# Substitutions in a nanobody against a DUF4878 protein

The target is a DUF4878 domain-containing protein from a Thermoleophilaceae bacterium.

Target sequence: MEGAREAAEGYVQALKDGDGETACELLTRGAVDELEDRTRTDCADSLGALFGAVEGASEDLERLEVTDVNVAGRVATATISGGPGGRVTKELAKEGEEWRLTSPIGG

Starting nanobody, numbered sequentially along the chain: EVQLVESGGGLVQAGESLRLSCAASGSSIENAVPGWYRQPPGKQREGVAAINYDDYAVYAESVKGRFAISKANAKNTVYLQMNSLRPEDTAVYYCKVFLRGVEYWGQGTQVTVSS

The two are predicted to dock like this:
Amino acid sequence: MEGAREAAEGYVQALKDGDGETACELLTRGAVDELEDRTRTDCADSLGALFGAVEGASEDLERLEVTDVNVAGRVATATISGGPGGRVTKELAKEGEEWRLTSPIGG
Amino acid sequence: EVQLVESGGGLVQAGESLRLSCAASGSSIENAVPGWYRQPPGKQREGVAAINYDDYAVYAESVKGRFAISKANAKNTVYLQMNSLRPEDTAVYYCKVFLRGVEYWGQGTQVTVSS
């Protein structure tokens, strides 16, 4: 539970910081591969294309918060609130000892 | 090569609405990250809104709650619904699409909001 929450919160914080490299490290290998295949560019640039598009988007990102986390074995869900689309639920999975999101926010 | 053509601009009164369209050709925008930018008179171009392939959208603070970006993959088109327009929204509005690591730009459409 704590590990999955820490991963979800770390991902949100990396987005707030504009740190695409750290955000990508908190995605599963499958999520990174899928994103890079879809966009035909590396993970950090793919994430940056949206969140770097609008100056002042950081105020929207500052409102993002992880509000609920549920763990079931090696899978978890995290509810993220405060964004323009309201609440979203993201899945996490354990890769080795680390919790990682199985898809990016907005993905 | 992707080509973008904006339309829907014009002269309106403050408080009115406009809907801008950006028709893309040359490639599908299904996996792209389209956005709208504007250049007010005498100012630098600024980002207004962007939307990704999963319909996650971001907005400039100055337009939040008034503008809505959307896209229709079937029409290969990106939209900007602009409500409650103000004179400070006066600008040339440009469509941009980020696709396969490349930015493509339209030629712009003028929006003028009179008080």

Every structure and binding effect described here is a computed prediction, not a measurement.

## Trial 1: N52L/Y56W/G101N

In the binder's CDR2, N52 touches target L50 and hydrogen-bonds to the G106 backbone, while Y56 lies against target L50, F51, P84, I105 and G106. G101, in CDR3, grazes target T39 and T41. Is the variant predicted to be a stronger binder or a weaker one?

Result: Much weaker. No reliable bound structure emerges. Tryptophan may crowd the surroundings of Y56, but the three effects cannot be separated.

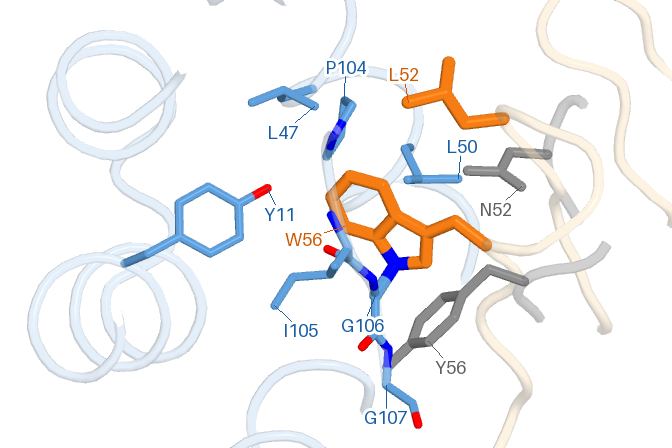
Y56W and N52L near target L50, I105 and G106, with old side chains gray, new ones orange and target residues blue. Throughout, dashed lines are the polar contacts of just the one model drawn; the text goes by what most predictions agree on, which may be fewer bonds.

## Trial 2: Y53F/V58Y/R100E

Binder Y53 rests on target L35, R38 and T39, V58 on the hydrophobic L50, F51 and V54, and R100 on R40. Does predicted binding go up, go down or stay flat?

Result: Down, steeply. The model cannot place this variant with confidence. A bulky ring at 58 or the charge reversal at 100 could be responsible.

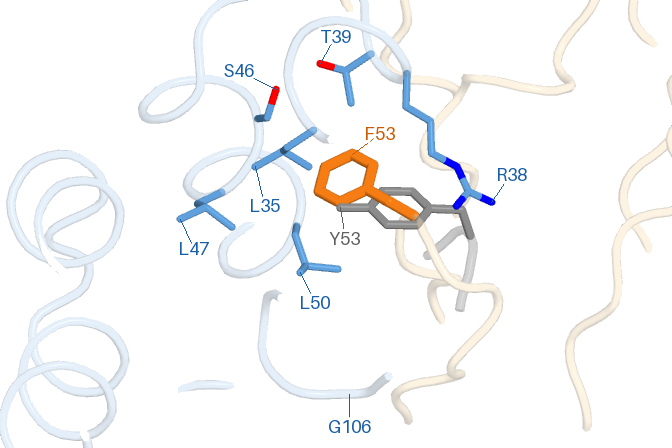
Y53F near target L35, R38 and T39.

## Trial 3: A50G/R100K/G101S

Binder A50, in CDR2, brushes target L50, A53 and V54. In CDR3, R100 meets target R40 and G101 lies beside T39 and T41. Do these substitutions improve the binder?

Result: It appears not; predicted binding worsens. K100 still meets R40, S101 makes a backbone hydrogen bond to T41, and G50 loses its slight contact with V54. These small shifts do not explain the decline.

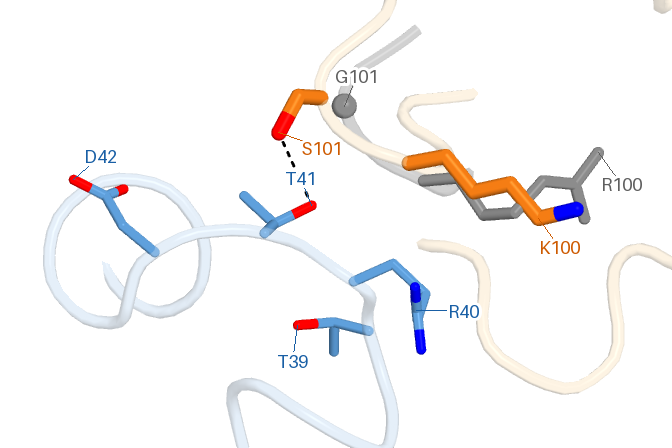
R100K and G101S beside target T39, R40 and T41.

## Trial 4: V58L

Binder V58, in CDR2, sits against target L50, F51 and V54. Is the nanobody expected to bind better with leucine here?

Result: Yes, better. L58 keeps those partners and reaches target P84, while binder N31 gains a hydrogen bond to target R38. The longer side chain probably fills the hydrophobic patch more completely. V58L replaces the starting design as the running best.

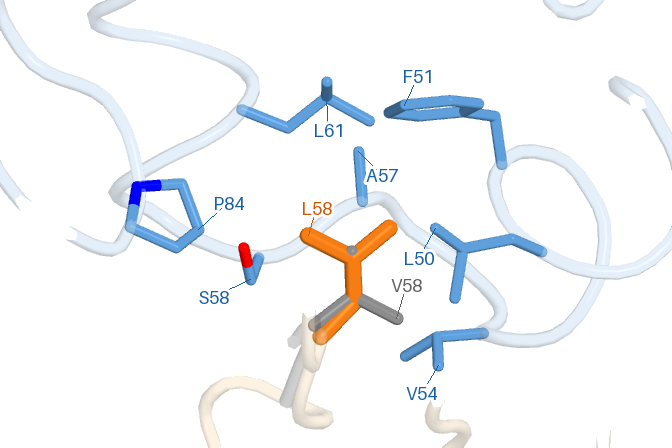
V58L among target L50, F51, V54 and P84.

## Trial 5: N31Y

Binder N31, in CDR1, touches target R38 and hydrogen-bonds to it. Does tyrosine weaken or strengthen predicted binding?

Result: Neither; it holds about steady. Y31 lies against R38 without the hydrogen bond. Elsewhere, binder D54 forms a salt bridge with R38, and G101 a backbone hydrogen bond with target T41. Gains and losses may cancel, and N31 stays.

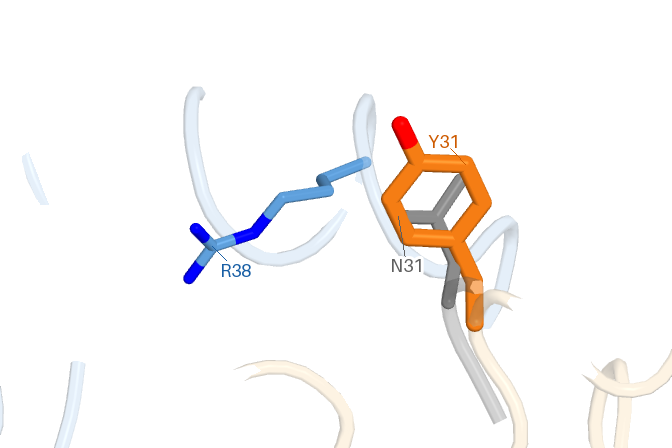
N31Y beside target R38.

## Trial 6: N52W

Binder N52 contacts target L50 and bonds to the backbone of G106. Is N52W predicted to be affinity-enhancing, affinity-reducing or affinity-neutral?

Result: Affinity-neutral. W52 gives up the hydrogen bond but spreads across target L35, S46, L47, L50 and I105. The added nonpolar contact plausibly offsets the loss. The running best keeps N52.

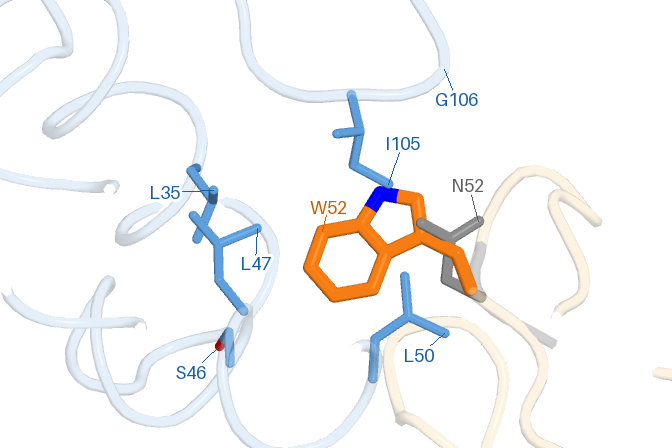
W52 from the N52W variant near target L35, L47, L50 and I105.

## Trial 7: V33I/Y56R/Y59L

Binder V33, in CDR1, touches target A49 and L50. Y56 occupies the patch around target F51, P84 and I105, and Y59 skims V54 and S58. Does the model make this a stronger or weaker binder than the running best?

Result: Far weaker. No convincing complex forms. Charged arginine seems poorly suited to the largely nonpolar site of Y56, though the other substitutions may contribute.

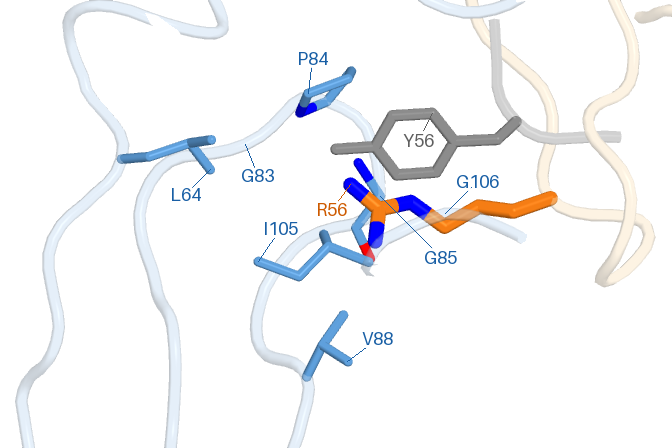
Y56R near target P84, I105 and G106.

## Trial 8: Y53N/Y59L/G101N

Binder Y53 leans on target R38 and T39. Y59 only brushes target V54 and S58, and G101 only T41. Is computed binding up, down or flat?

Result: Down. N53 leaves R38 and T39 and merely grazes G107, while binder N31 loses its bond to R38. L59 remains peripheral. N101 touches target T41, and both it and R100 make backbone hydrogen bonds there. Losing the ring at 53 may outweigh these gains.

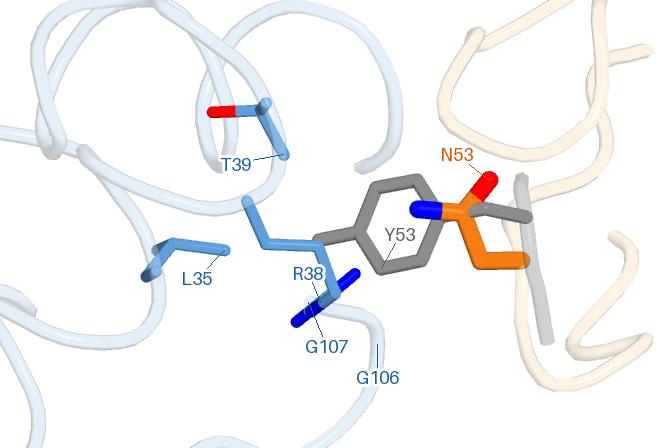
Y53N near target R38, T39 and G107.

## Trial 9: Y56Q/A57G/Y59F

Within CDR2, Y56 presses on target L50, F51, P84, I105 and G106, while A57 has slight contact with P84, and Y59 with V54 and S58. Is the binder improved?

Result: Apparently not; predicted binding worsens sharply. The bound arrangement is too uncertain to read. Glutamine lacks tyrosine's broad ring and glycine may loosen the loop, so either could matter.

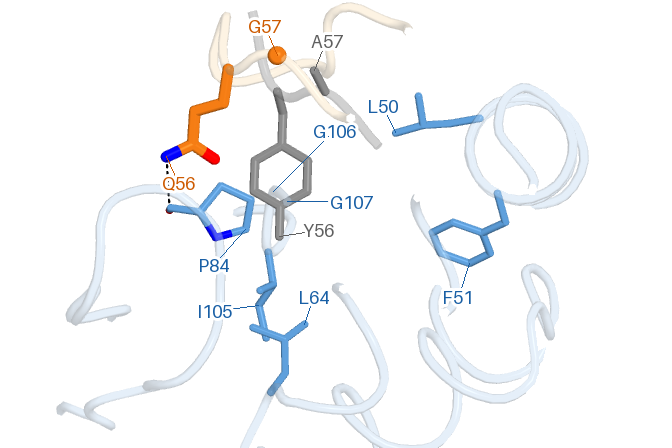
Y56Q and A57G near target F51, P84 and I105.

## Trial 10: Y53F/L58I/G101T

Binder Y53 contacts target R38 and T39, L58 covers L50, F51, V54 and P84, and G101 just reaches T41. Should the variant bind better in the model?

Result: No, worse. F53 adds target L35, T101 gains packing and a backbone hydrogen bond at T41, and binder D54 pairs with R38. However, I58 misses P84. Isoleucine branches near the backbone, as valine does, and may fit less well than leucine, although this trial does not isolate it.

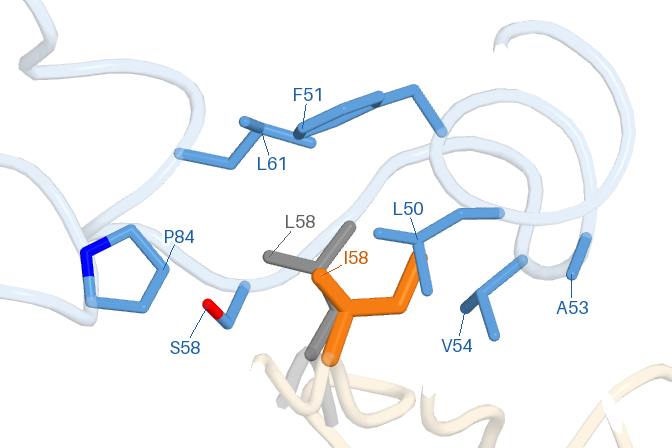
L58I among target L50, F51, V54 and P84.

## Trial 11: Y56W

Binder Y56 is framed by target L50, F51, P84, I105 and G106. Does tryptophan alone weaken or strengthen modelled binding?

Result: It weakens it greatly. W56 loses L50 while keeping the other partners. Binder L58 also loses target P84, and N31 its bond to R38. The larger ring seems to disturb neighboring packing, and this substitution could be enough to account for trial 1.

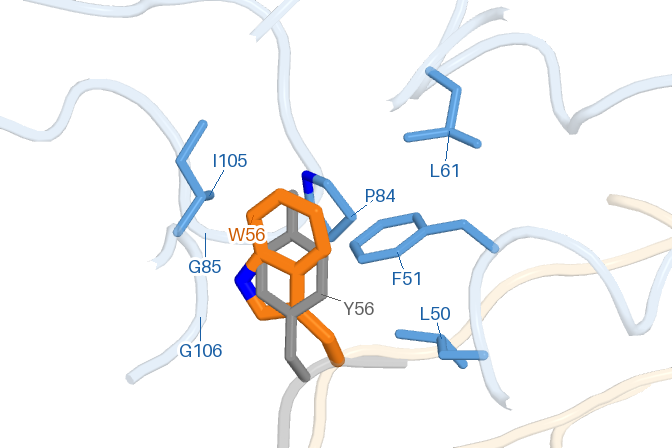
Y56W near target L50, F51, P84 and I105.

## Trial 12: N52Q/L58Y/Y59E

Binder N52 bonds to the target G106 backbone, L58 sits in the patch around F51, and Y59 lightly touches V54 and S58. Would the prediction class this set as affinity-enhancing, reducing or neutral?

Result: Strongly affinity-reducing. No trustworthy placement is found. As in trial 2, tyrosine at 58 is a suspect, being large and polar-tipped for that patch, but again it is not alone.

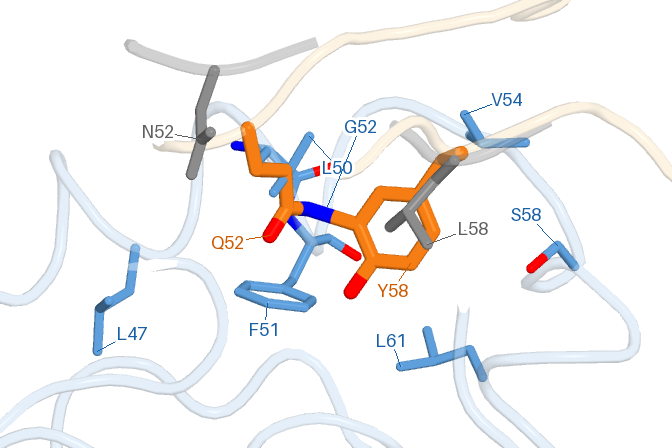
L58Y and N52Q laid onto the earlier design's pose, near target L50, F51 and V54.

## Trial 13: A32G

Binder A32, in CDR1, has no lasting contact with the target. With glycine, is the binder predicted to be stronger or weaker?

Result: Neither; it is about equivalent. G32 makes no steady contact either, so the missing methyl group probably matters little. A32 is retained.

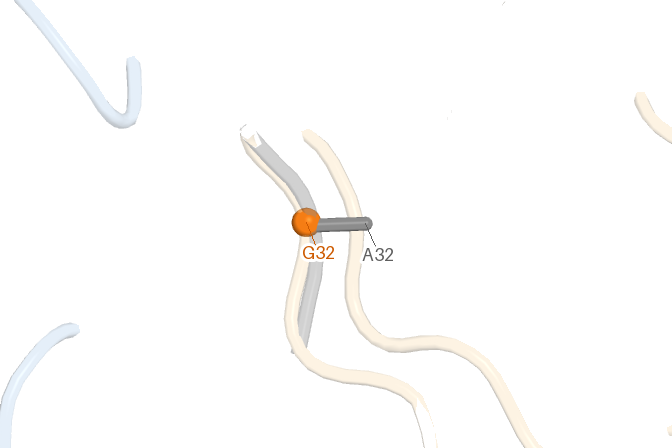
A32G, with no target residue close enough to be drawn.

## Trial 14: F98L

Binder F98, in CDR3, lies against target T41, D45 and A49. Up, down or flat: where does predicted binding go?

Result: Up. L98 keeps the same partners. Elsewhere, binder A50 settles on target L50, D54 forms a salt bridge with R38, and R100 makes a backbone hydrogen bond to T41. The smaller side chain may let the loops seat more closely. F98L joins V58L in the running best.

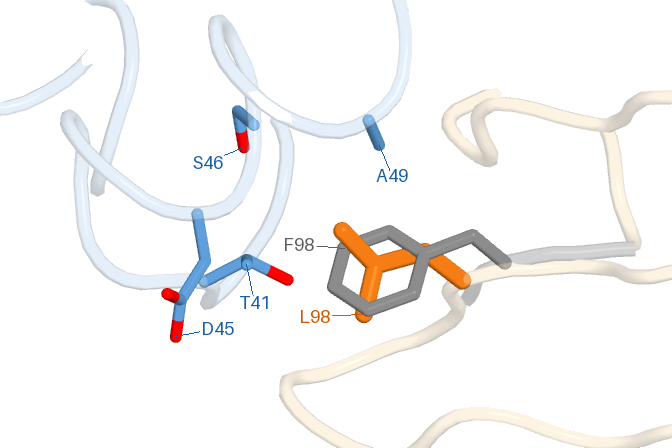
F98L beside target T41, D45 and A49.

## Trial 15: N52Y/Y53F/G101A

Binder N52 touches target L50 and bonds to G106, Y53 rests on R38 and T39, and G101 now has a backbone hydrogen bond to T41. Does this combination improve the binder?

Result: It seems not; predicted binding falls a long way. No dependable complex is available to show why. Tryptophan was tolerated at 52, so bulk there is not a sufficient explanation.

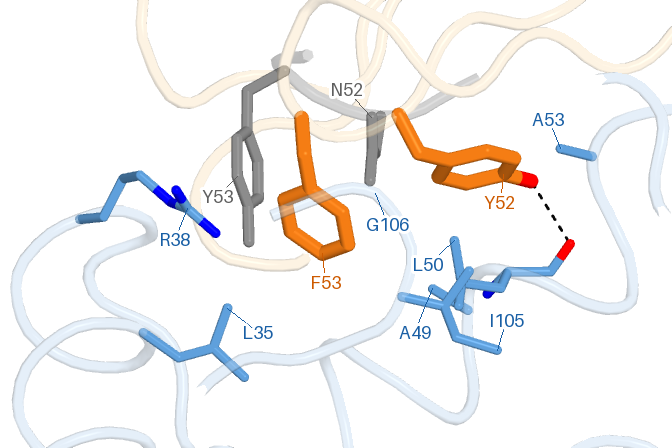
Y53F and N52Y near target L35, R38, L50 and G106.

## Trial 16: I51H/Y59D/R100Y

Binder I51, in CDR2, grazes target L50. Y59 now makes a backbone hydrogen bond to target S58, while R100 touches R40 and makes one to T41. Is the variant expected to bind better?

Result: No, much worse. Its position on the target is unresolved. Aspartate at 59 might be repelled by target E59 and D60, or histidine might disturb the nanobody's own packing, but both ideas are conjecture.

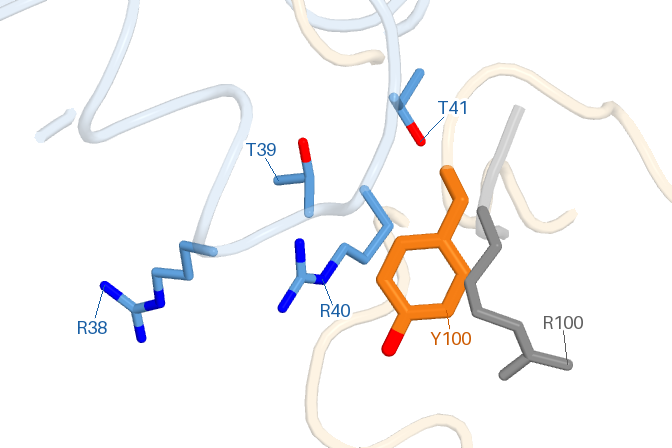
R100Y laid onto the earlier design's pose, near target R40 and T41.

## Trial 17: N31Y/P34L/D54R

Binder N31 hydrogen-bonds to target R38, and D54, in CDR2, forms a salt bridge with it. P34, in CDR1, has no steady target contact. Do these substitutions weaken or strengthen predicted binding?

Result: They strengthen it. Y31 rests on R38, R54 only skims G106 and G107, and L34 stays clear of the target. Binder V33 gains target S46. The loss of both polar links to R38 makes the gain hard to explain from contacts. Replacing proline might reposition CDR1, but no single substitution can be credited. All three enter the running best.

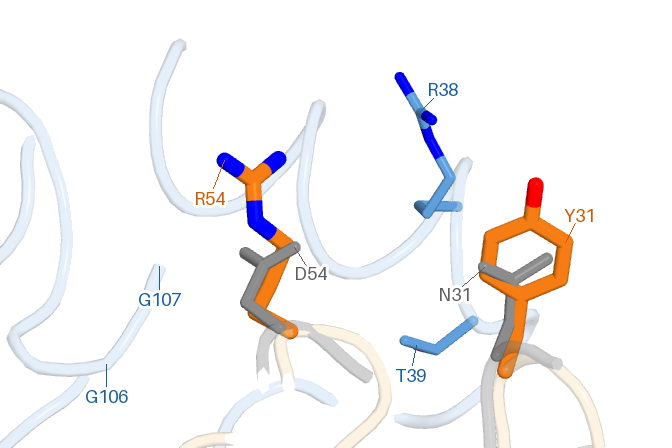
D54R and N31Y near target R38, G106 and G107.

## Trial 18: L58F

Binder L58 now contacts target L50, F51, V54, L61 and P84. Is phenylalanine predicted to enhance affinity, reduce it or leave it alone?

Result: It reduces it heavily. F58 loses V54 and meets the acidic D60, while the binder's framework Y37 comes away from target A53. The rigid ring probably fits poorly and shifts the interface, consistent with both variants carrying tyrosine here. L58 stays.

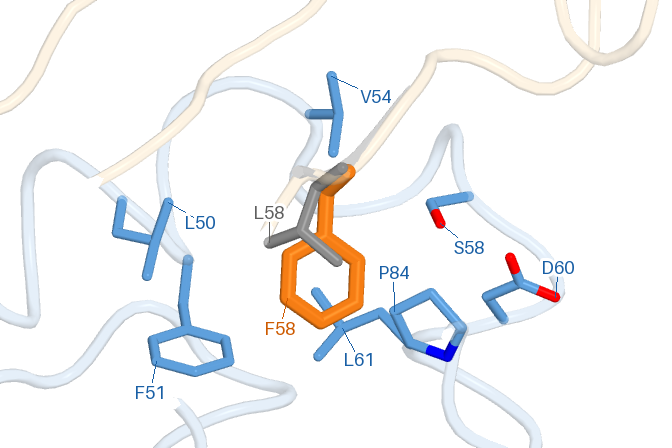
L58F among target F51, V54, D60 and L61.

## The final design

The best design overall carries N31Y/P34L/D54R/V58L/F98L. It is predicted to bind far better than the starting nanobody, with a confidently modelled interface.

Final sequence: EVQLVESGGGLVQAGESLRLSCAASGSSIEYAVLGWYRQPPGKQREGVAAINYRDYALYAESVKGRFAISKANAKNTVYLQMNSLRPEDTAVYYCKVLLRGVEYWGQGTQVTVSS

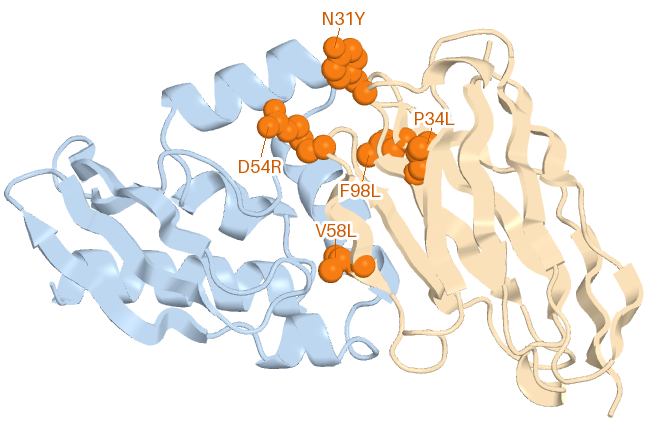
The final complex, with the target pale blue, the binder pale orange and side chains that differ from the start shown as orange spheres.

## What this target wants from a binder

The predictions favor closely fitted hydrophobic contact around target L50, F51, V54, L61, P84 and I105, supplied chiefly by binder Y56 and L58. Tyrosine is preferred at 56, where every variant with a replacement fares far worse, though only tryptophan is tested alone. At 58, leucine outperforms valine, and aromatic rings are best avoided.

Near target T41 and D45, the predictions prefer leucine to phenylalanine at binder position 98, alongside backbone hydrogen bonds from R100 and G101 to T41. Binder Y31 and Y53 cover target R38, and a salt bridge there appears dispensable. Position 52 accepts either asparagine's hydrogen bond or tryptophan's wider packing. Binder V33 on target S46, A49 and L50, Y37 on A53, and K64 paired with D60 also contribute contacts, though none is tested alone.

Extra bulk or an added hydrogen bond does not reliably help. Above all, the predictions favor side chains whose shape fits the hydrophobic patch without displacing their neighbors.